Side-chain changes at the modelled interface between a nanobody and LSm3

The target was the U6 snRNA-associated Sm-like protein LSm3: MADEVDQQQTTNTVEEPLDLIRLSLDERIYVKMRNDRELRGRLHAYDQHLNMILGDVEETVTTIEIDEETYEEIYKSTKRNIPMLFVRGDGVVLVAPPLRVG

The starting nanobody, numbered sequentially along its chain and not by an antibody scheme, was: QVQLVESGGRLVQTGGSLRLSCAASGDTFSRRAMGWFRQAPGKEREFVAAILSSGGNTYYADSVAGRFTISRDNAKNTVALQMNSLKPEDTAIYYCAAMALDGSPDPEDYWGQGTQVTVSS

Modelled complex:
């Protein structure tokens, strides 16, 4: 049963990741993975362990380099497209449904 | 590397059944999730069905759920698509695919050349 609304809505859009994922079926979904990997793709399927099958996936990997002369952080991103990707749930950090894009 | 060869596509009547097969050769089949996609003339390729490496978890597009069944035989390195209650809208080239493995430093997906399915009214 739902808890007190006051505390929960200030930090997250939904309390349970599976509810967010269920709403995103056949829609585009954002998935944050470990090691600064981000995935954006169409959610074709999922299970209770957050394993997912994504289609038309854009993978973004971000690395941080330090400029040896200025000591400033330099963010470098590499993107690639993956037509179909099986995602293991144990690597998922965060999911966001497409109805809250920005 | 993996090579995929589809077979079984042919002309069938509306309401008929057809079984497609996909034989994999080369690299590691048993560790990959496998899927079927299709493409009708003038349309984008669309997802049809997928099956995880264990064979227990299957996934279907809404348009085929209840009519199509995906299965795999890891001993024979094959994946199959049983298509029942076929409709003219199912007319397409059907492609077998081996999905990219999450977390691999060089994940590659592999696709077959396709097999034509035509459903006449």
């Amino acid at each position: 049963m739902a808890d007190e609304v006051d505390q929960q809505q200030t930090t997250n859009t939904v309390e349970e990741p599976l509810d967010l994922i269920r709403l995103s079926l056949d829609e585009r979904i954002y998935v944050k993975m470990r090691n600064d990997r981000e995935l954006r793709g169409r959610l074709h399927a999922y299970d209770q362990h957050l394993n997912m099958i994504l289609g038309d996936v854009e993978e973004t990997v971000t690395t941080i380099e330090i400029d040896e002369e200025t000591y400033e952080e330099i963010y470098k991103s590499t993107k690639r497209n993956i037509p179909m990707l099986f995602v293991r749930g144990d690597g998922v950090v965060l999911v966001a449904p497409p109805l809250r894009v920005g | 590397q993996v090579q995929l060869v589809e077979s079984g596509g042919r002309l069938v009547q509306t309401g008929g059944s057809l079984r497609l097969s996909c034989a994999a050769s080369g690299d590691t089949f048993s560790r990959r999730a496998m899927g079927w996609f299709r493409q009708a003339p003038g349309k984008e390729r669309e997802f049809v069905a997928a099956i995880l490496s264990s064979g227990g978890n299957t996934y279907y597009a809404d348009s085929v759920a209840g009519r199509f069944t995906i299965s795999r035989d890891n001993a024979k390195n094959t994946v199959a698509l049983q298509m029942n209650s076929l409709k003219p809208e199912d007319t397409a080239i059907y492609y077998c695919a081996a999905m990219a493995l999450d977390g691999s430093p060089d994940p590659e997906d592999y696709w077959g050349q396709g097999t034509q399915v035509t459903v006449s009214s």

The site lay mainly on the target's strands. It included a largely hydrophobic stretch from Ile82 to Val87, with Arg80 and Arg88 on either side, and a second patch comprising His44 to Asp47 and Ile53. All structures and binding effects described here are predictions from a model, not experimental observations.

In the starting complex, the nanobody's CDR2 placed Leu52 against target Phe86 and Tyr59 against target Ala45, Tyr46 and Ile53, while framework Phe37 and Phe47 met target Met84 and His44, respectively. In CDR3, Met99 lay on target Ile53 and Met84, and Asp102 formed a salt bridge with target Arg37 and a backbone hydrogen bond with target Phe86. All mutations were made in the nanobody. Each mutant was built on and compared with the reference, the best design up to that point.

Gly103Glu, in CDR3, was neither favored nor disfavored by the calculation. The glycine had only grazed target Arg37, and the glutamate lay near target Asp90. The added carboxylate thus found a like charge instead of a partner, though at no evident cost.

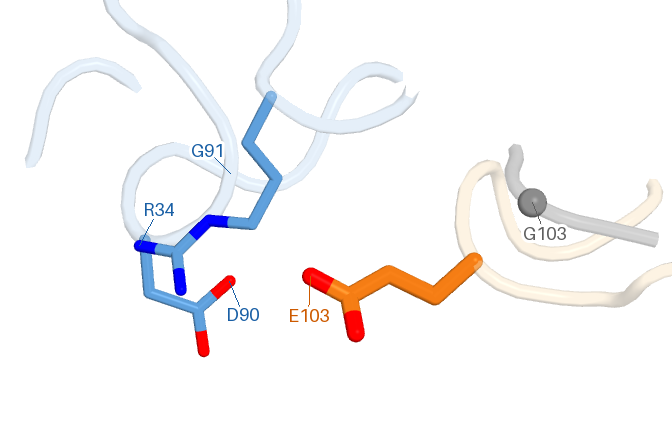
Gly103Glu with target Arg34, Asp90 and Gly91; in the close-ups, old side chains are gray, new ones orange and target residues blue. Here and below, any dashes link polar atoms that lie close in one sampled model; only those that persist from model to model count as bonds in the text.

The calculation was also indifferent to Ala100Leu in CDR3. Alanine had made only marginal contacts, whereas leucine packed against target Ile82 and Leu85 and formed a backbone hydrogen bond with target Phe86. Nanobody Asp109 also gained a hydrogen bond to the backbone of target Met84. These additions brought no net advantage, and the starting design remained the reference.

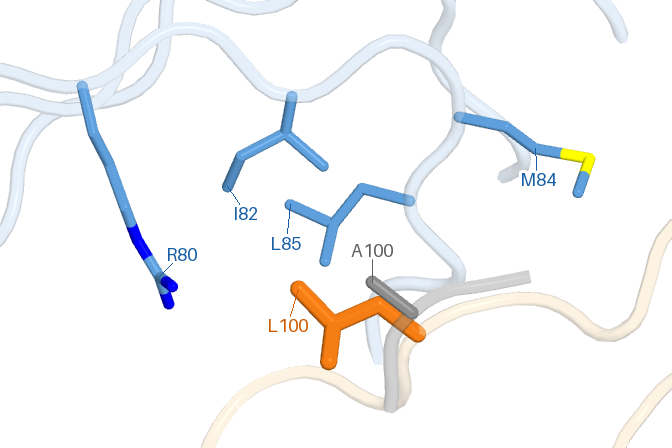
Ala100Leu with target Arg80, Ile82, Met84 and Leu85.

Leu52Pro/Asp109Asn was favored by the calculation and became the reference. Proline preserved the CDR2 contact with target Phe86. In CDR3, aspartate had rested on target Pro83 alone, while asparagine also packed against target Met84 and hydrogen-bonded to its backbone. Elsewhere, nanobody Ala50 met target Ile53, and nanobody Asn57 hydrogen-bonded to target Asp47. A neutral amide may be easier to bury than a carboxylate, and proline may have steadied CDR2, but their contributions were not separated.

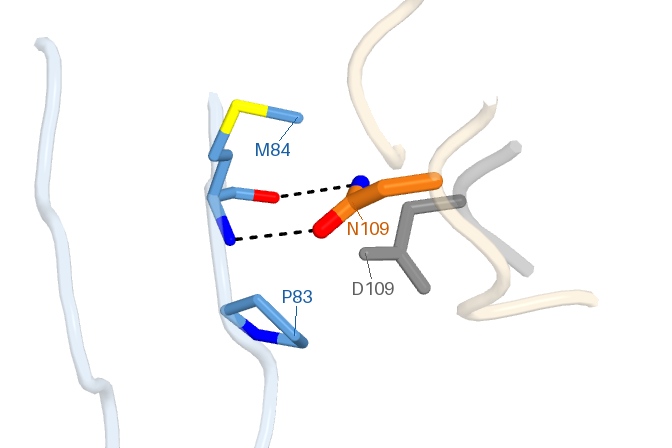
Asp109Asn with target Pro83 and Met84.

Met99Ile left the prediction essentially unchanged and was not retained. The branched side chain kept the contact with target Met84 and exchanged target Ile53 for Leu85 and Phe86, while nanobody Ala100 lost its backbone hydrogen bond with target Met84. Either hydrophobic residue appeared to suit this nonpolar surface.

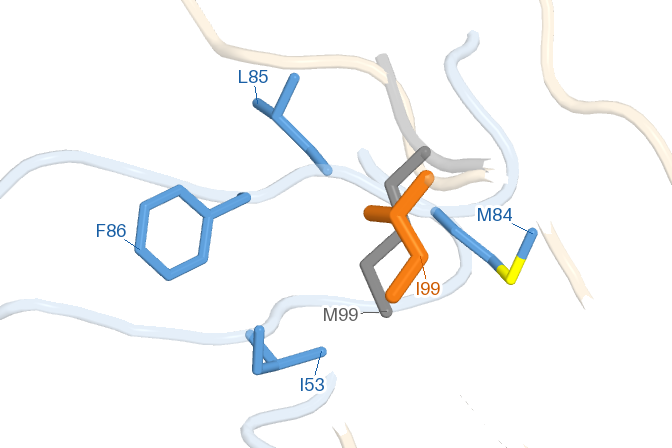
Met99Ile with target Ile53, Met84, Leu85 and Phe86.

The calculation strongly disfavored Pro52Phe/Tyr59Lys, for which no reliable binding mode emerged. In the reference, Pro52 lay on target Phe86, and Tyr59 spanned target Ala45, Tyr46, Asp47, Ile53 and Phe86, with a hydrogen bond to Asp47. Lysine could in principle pair with that aspartate but lacks the broad face of a ring, and phenylalanine may have crowded the space that proline occupied. Either could have been responsible.

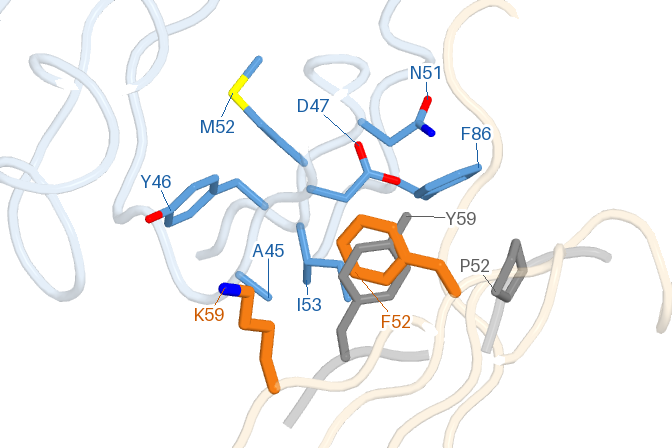
Pro52Phe/Tyr59Lys with target Ala45, Tyr46, Asp47, Asn51, Met52, Ile53 and Phe86.

Leu101Ala/Asp102Asn, in CDR3, came out level with the reference and was set aside. Alanine, like leucine, merely brushed target Leu85 and Phe86. Asn102 kept the backbone hydrogen bond with target Phe86, and added packing on target Leu85 and a hydrogen bond to the backbone of target Arg88. Nanobody Met99 reached target Phe86, but nanobody Ala100 lost its backbone bond with target Met84. The charge at position 102 seemed dispensable in this setting.

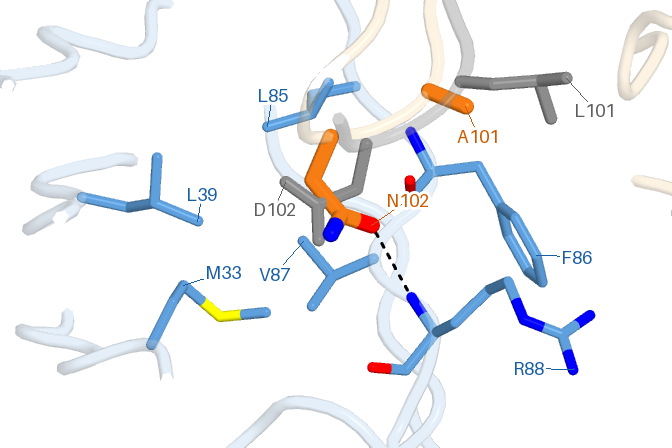
Leu101Ala/Asp102Asn with target Met33, Leu39, Leu85, Phe86, Val87 and Arg88.

Ser104Trp drew no preference from the calculation. Serine had scarcely reached target Arg80; the mutant hydrogen-bonded to it through the backbone of this CDR3 residue, and nanobody Pro107 gained contact with target Ile82. The large indole found no packing partner, which may explain why it added nothing.

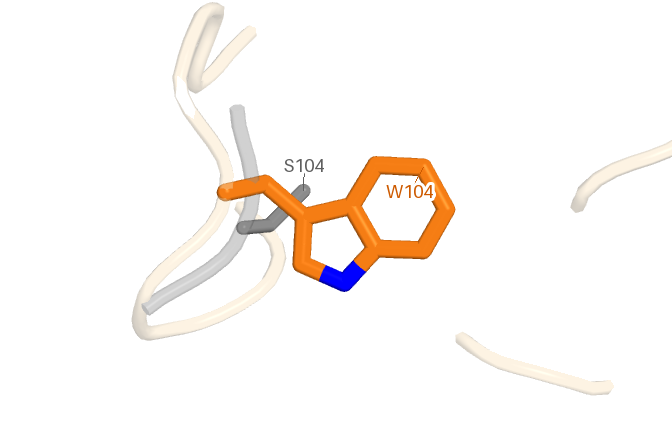
Ser104Trp, with no target residue close enough to be drawn.

Ser104Trp/Pro107Trp/Asn109Ile was heavily disfavored, and its position on the target could not be assigned with confidence. Because Ser104Trp alone had been tolerated, the other two CDR3 mutations, or the combination, were the likelier cause. They replaced a rigid proline resting on target Arg80 with a much bulkier residue, and removed the amide that hydrogen-bonded to the backbone of target Met84, a role no isoleucine side chain can fill.

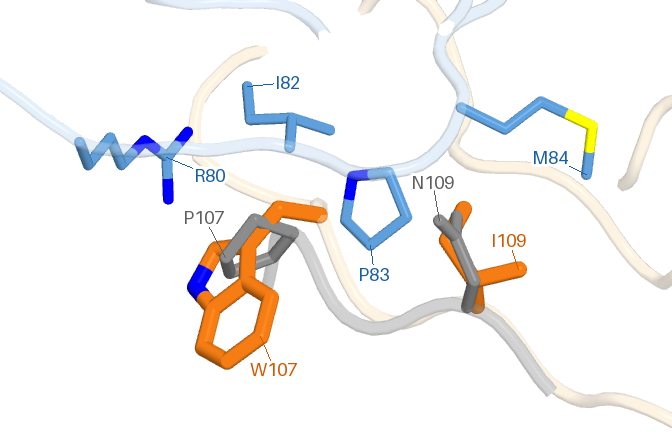
Pro107Trp/Asn109Ile with target Arg80, Ile82, Pro83 and Met84.

The calculation favored Ala100Pro, which was carried into the reference. Alanine had formed backbone hydrogen bonds with target Met84 and Phe86; proline, which has no amide hydrogen, packed against target Ile82 and Leu85 instead. Nanobody Met99 gained target Leu85 and Phe86, and nanobody Asp102 traded its backbone bond with target Phe86 for a salt bridge with target Arg88. Leucine had earlier reached the same two residues without benefit, albeit in the starting design, so proline may have helped by restricting the shape of CDR3.

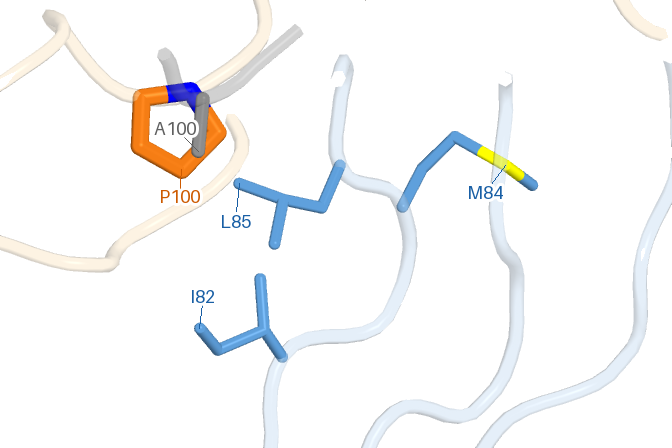
Ala100Pro with target Ile82, Met84 and Leu85.

Ala33Pro/Asn57Ser/Asn109Asp was disfavored by a wide margin and yielded no dependable model of the complex. The mutations altered contacts in all three CDRs: Ala33 had packed against target Phe86, Asn57 had hydrogen-bonded to target Asp47, and Asn109 to the backbone of target Met84. Proline might distort CDR1, and serine might fall short of its partner. Aspartate at 109 had been compatible with the starting complex, so its return alone was not an obvious explanation.

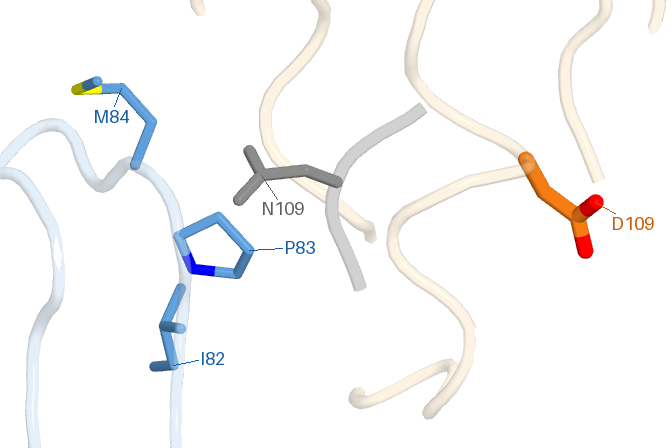
Asn109Asp, overlaid on the earlier design's pose, with target Ile82, Pro83 and Met84.

With Ala33Gly/Tyr59Trp, the calculation strongly disfavored the mutant and left its placement uncertain. Glycine removed the methyl group that had touched target Phe86. Tryptophan kept an aromatic ring at 59, but a larger one, without the hydroxyl suited to bonding with target Asp47. Lost packing at one position and crowding at the other were both plausible.

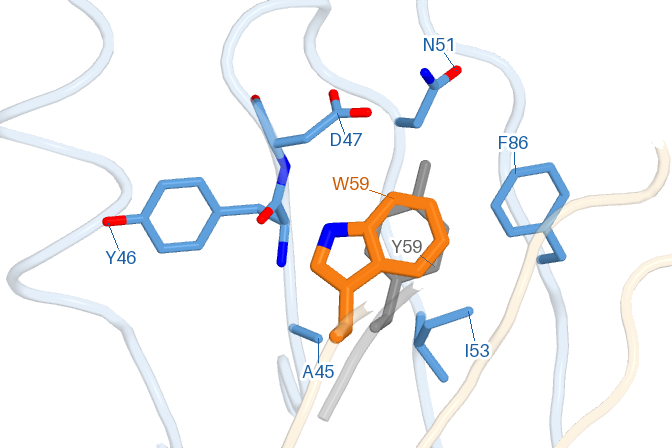
Tyr59Trp with target Ala45, Tyr46, Asp47, Asn51, Ile53 and Phe86.

Ala33Val/Tyr59Lys was likewise sharply disfavored, with no trustworthy pose. Valine added bulk where alanine had met target Phe86, and lysine put a charge in place of the ring that had covered target Ala45, Tyr46 and Ile53. Lys59 had now appeared in two such mutants, which cast suspicion on it, although it was never tested alone.

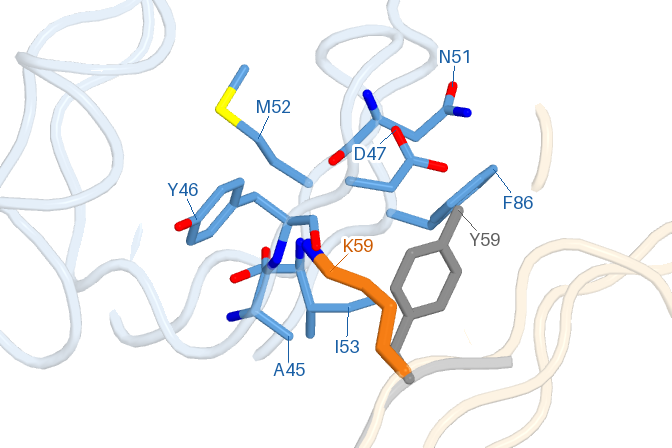
Tyr59Lys, overlaid on the earlier design's pose, with target Ala45, Tyr46, Asp47, Asn51, Met52, Ile53 and Phe86.

Gly103Asp made no appreciable difference to the prediction. Neither residue held a persistent contact with the target. Nanobody Asp102 lost its salt bridge with target Arg88, suggesting that this ion pair contributed little.

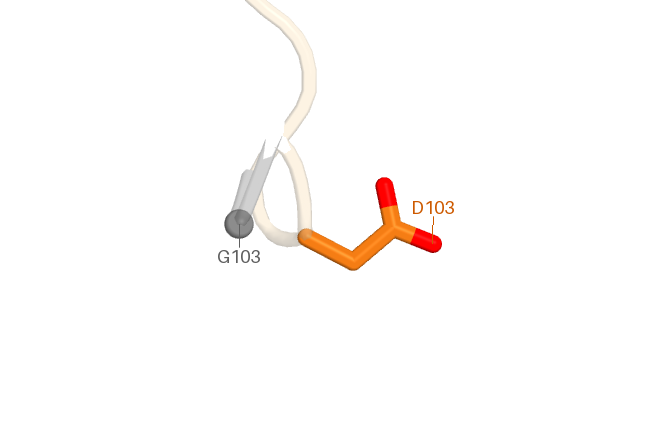
Gly103Asp, with no target residue near enough to be shown.

Met99Ile/Leu101Tyr/Asp102Ala was favored by the calculation, and all three mutations entered the reference. Ile99 gave up target Ile53 but retained Met84, Leu85 and Phe86. Whereas Leu101 had lacked a stable contact, tyrosine packed against target Phe86 and Arg88, both of which offer flat surfaces to an aromatic ring. Ala102 forfeited the salt bridge with target Arg88 but settled against target Met33, Leu85 and Val87. Both it and Pro100 gained backbone hydrogen bonds with target Phe86, while CDR3 lost contacts with target Arg80 and Ile82. Met99Ile had been neutral in an earlier reference, which pointed toward positions 101 and 102 without isolating either.

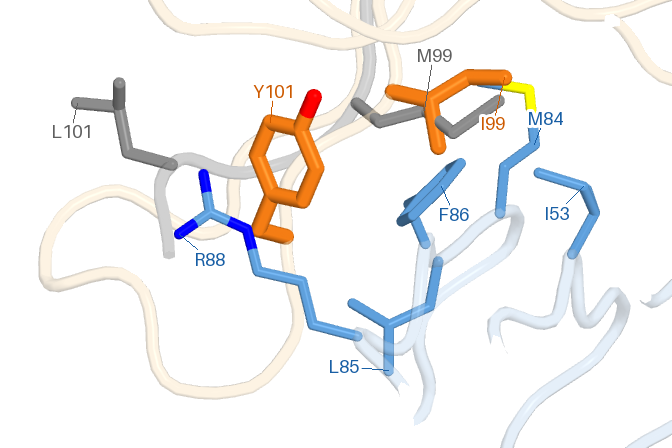
Met99Ile/Leu101Tyr with target Ile53, Met84, Leu85, Phe86 and Arg88.

The calculation disfavored Pro100Ala/Tyr101Asp. Alanine kept the backbone hydrogen bond with target Phe86, but aspartate only skimmed target Leu85 and Phe86 and formed no salt bridge with target Arg88, against which the tyrosine had packed. Nanobody Ala102 also lost target Met33. Both a more flexible loop and the missing ring may have contributed.

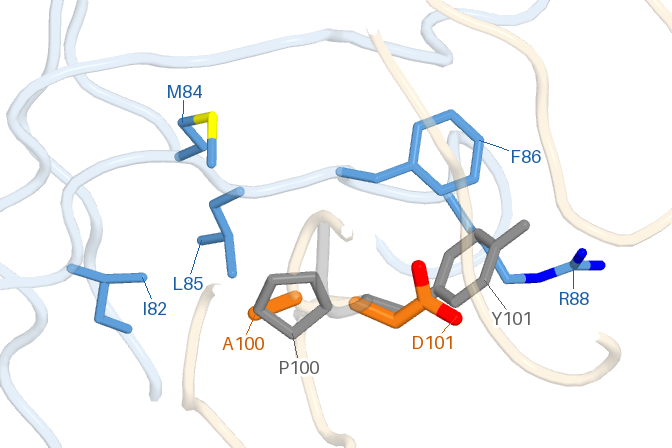
Pro100Ala/Tyr101Asp with target Ile82, Met84, Leu85, Phe86 and Arg88.

Tyr59Leu was about as acceptable to the calculation as the reference, which was kept. Leucine packed against target Tyr46, Asp47, Met52 and Phe86, giving up target Ala45 and Ile53. The hydrogen bonds from nanobody positions 57 and 59 to target Asp47 both disappeared, as did the contact of nanobody Ala102 with target Met33. Nonpolar packing therefore seemed more important at 59 than aromaticity or hydrogen bonding.

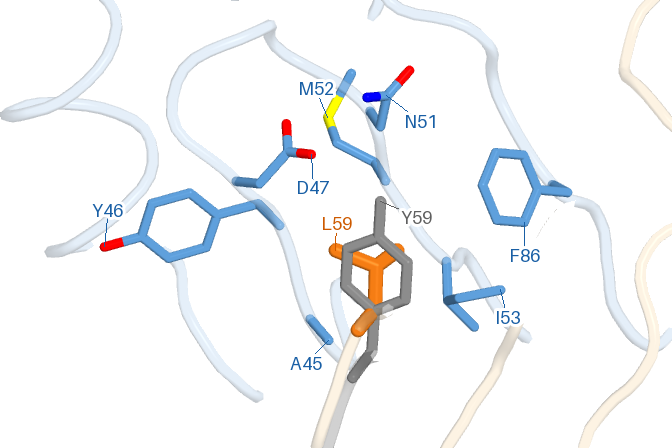
Tyr59Leu with target Ala45, Tyr46, Asp47, Asn51, Met52, Ile53 and Phe86.

Gly103Ile/Tyr110Phe, in CDR3, was disfavored. Glycine had been at the edge of target Arg37, and isoleucine made no lasting contact; both aromatic residues at 110 lay only at the fringe of target Met84. Apart from nanobody Ala102 losing target Met33, which Tyr59Leu had shown could be tolerated, the contacts offered no explanation.

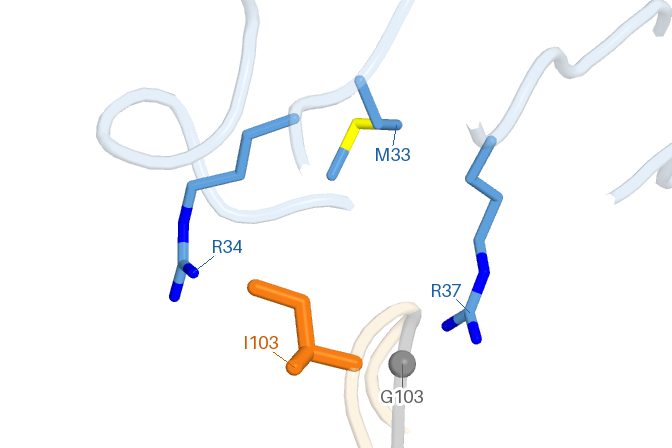
Gly103Ile with target Met33, Arg34 and Arg37.

Ala97Leu, at the base of CDR3, shifted the prediction in neither direction. Both side chains packed against target Met84, but in the mutant the nanobody's framework Trp111 no longer did. The larger residue apparently replaced one hydrophobic contact with another.

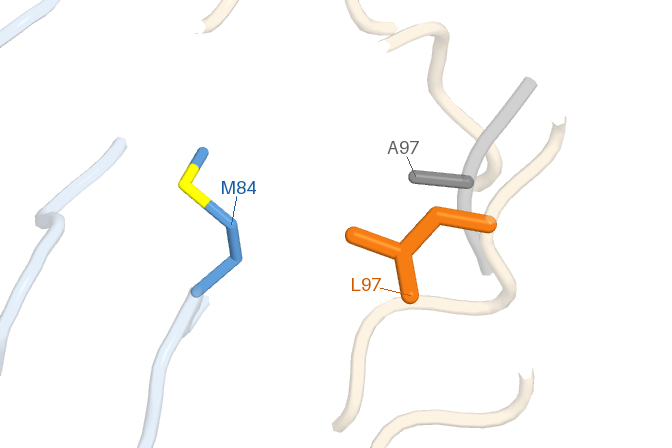
Ala97Leu with target Met84.

Ile99Val/Tyr101Asn/Pro107Ser was disfavored by the calculation. Valine preserved the contacts with target Met84, Leu85 and Phe86, and serine hydrogen-bonded to target Arg80, where proline had packed. Asparagine, however, lost the tyrosine's packing on target Phe86 and Arg88, and the nanobody's framework Asp62 approached the like charge of target Asp26. The result was consistent with a role for the ring at 101, though the other mutations may have shared in the decline.

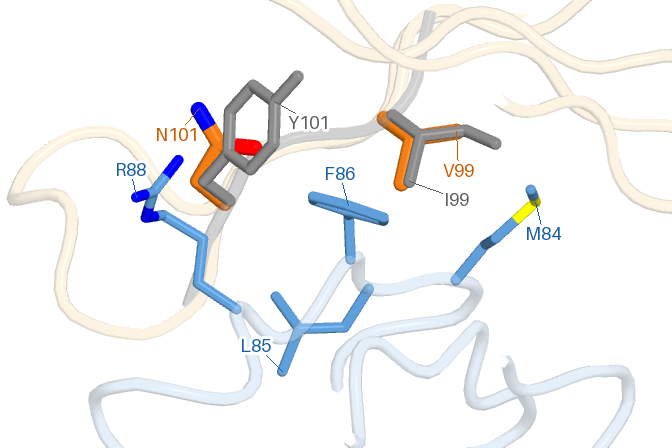
Ile99Val/Tyr101Asn with target Met84, Leu85, Phe86 and Arg88.

The best design overall carried Leu52Pro/Met99Ile/Ala100Pro/Leu101Tyr/Asp102Ala/Asn109 in place of the starting residues, the last arising from Asp109Asn. It was strongly favored over the starting nanobody, and its interface was predicted with confidence. Its sequence was: QVQLVESGGRLVQTGGSLRLSCAASGDTFSRRAMGWFRQAPGKEREFVAAIPSSGGNTYYADSVAGRFTISRDNAKNTVALQMNSLKPEDTAIYYCAAIPYAGSPDPENYWGQGTQVTVSS

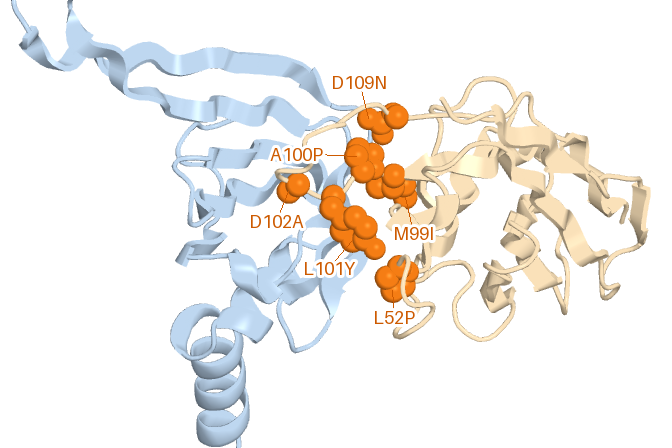
The whole final complex, with the target pale blue, the nanobody pale orange and the side chains that differ from the start as orange spheres.

Taken together, the predictions favored a binder that covered target Met84, Leu85 and Phe86 with nonpolar side chains while hydrogen-bonding to the backbone of the same strand. Nanobody Phe37, Ala97, Ile99 and Trp111 surrounded target Met84, and nanobody Ala33, Pro52, Tyr59, Ile99 and Tyr101 surrounded target Phe86. The preferred CDR3 had a hydrophobic residue at 99, proline at 100, an aromatic ring at 101, a small nonpolar residue at 102 and a neutral amide at 109, although only the proline's benefit was shown in isolation. At the second patch, around target Tyr46 and Asp47, tyrosine or leucine served at nanobody position 59.

Salt bridges to the target's arginines appeared dispensable, and acidic residues at nanobody position 103 or extra bulk at 97 and 104 brought no predicted gain. The calculation disfavored mutants with lysine or tryptophan at 59, a replacement for Ala33 or Pro107, a small polar residue at 101, phenylalanine at 52 or isoleucine at 109, as well as the pair Gly103Ile/Tyr110Phe. Since each of these was tested only alongside other mutations, they remained changes to be wary of, without individually established penalties.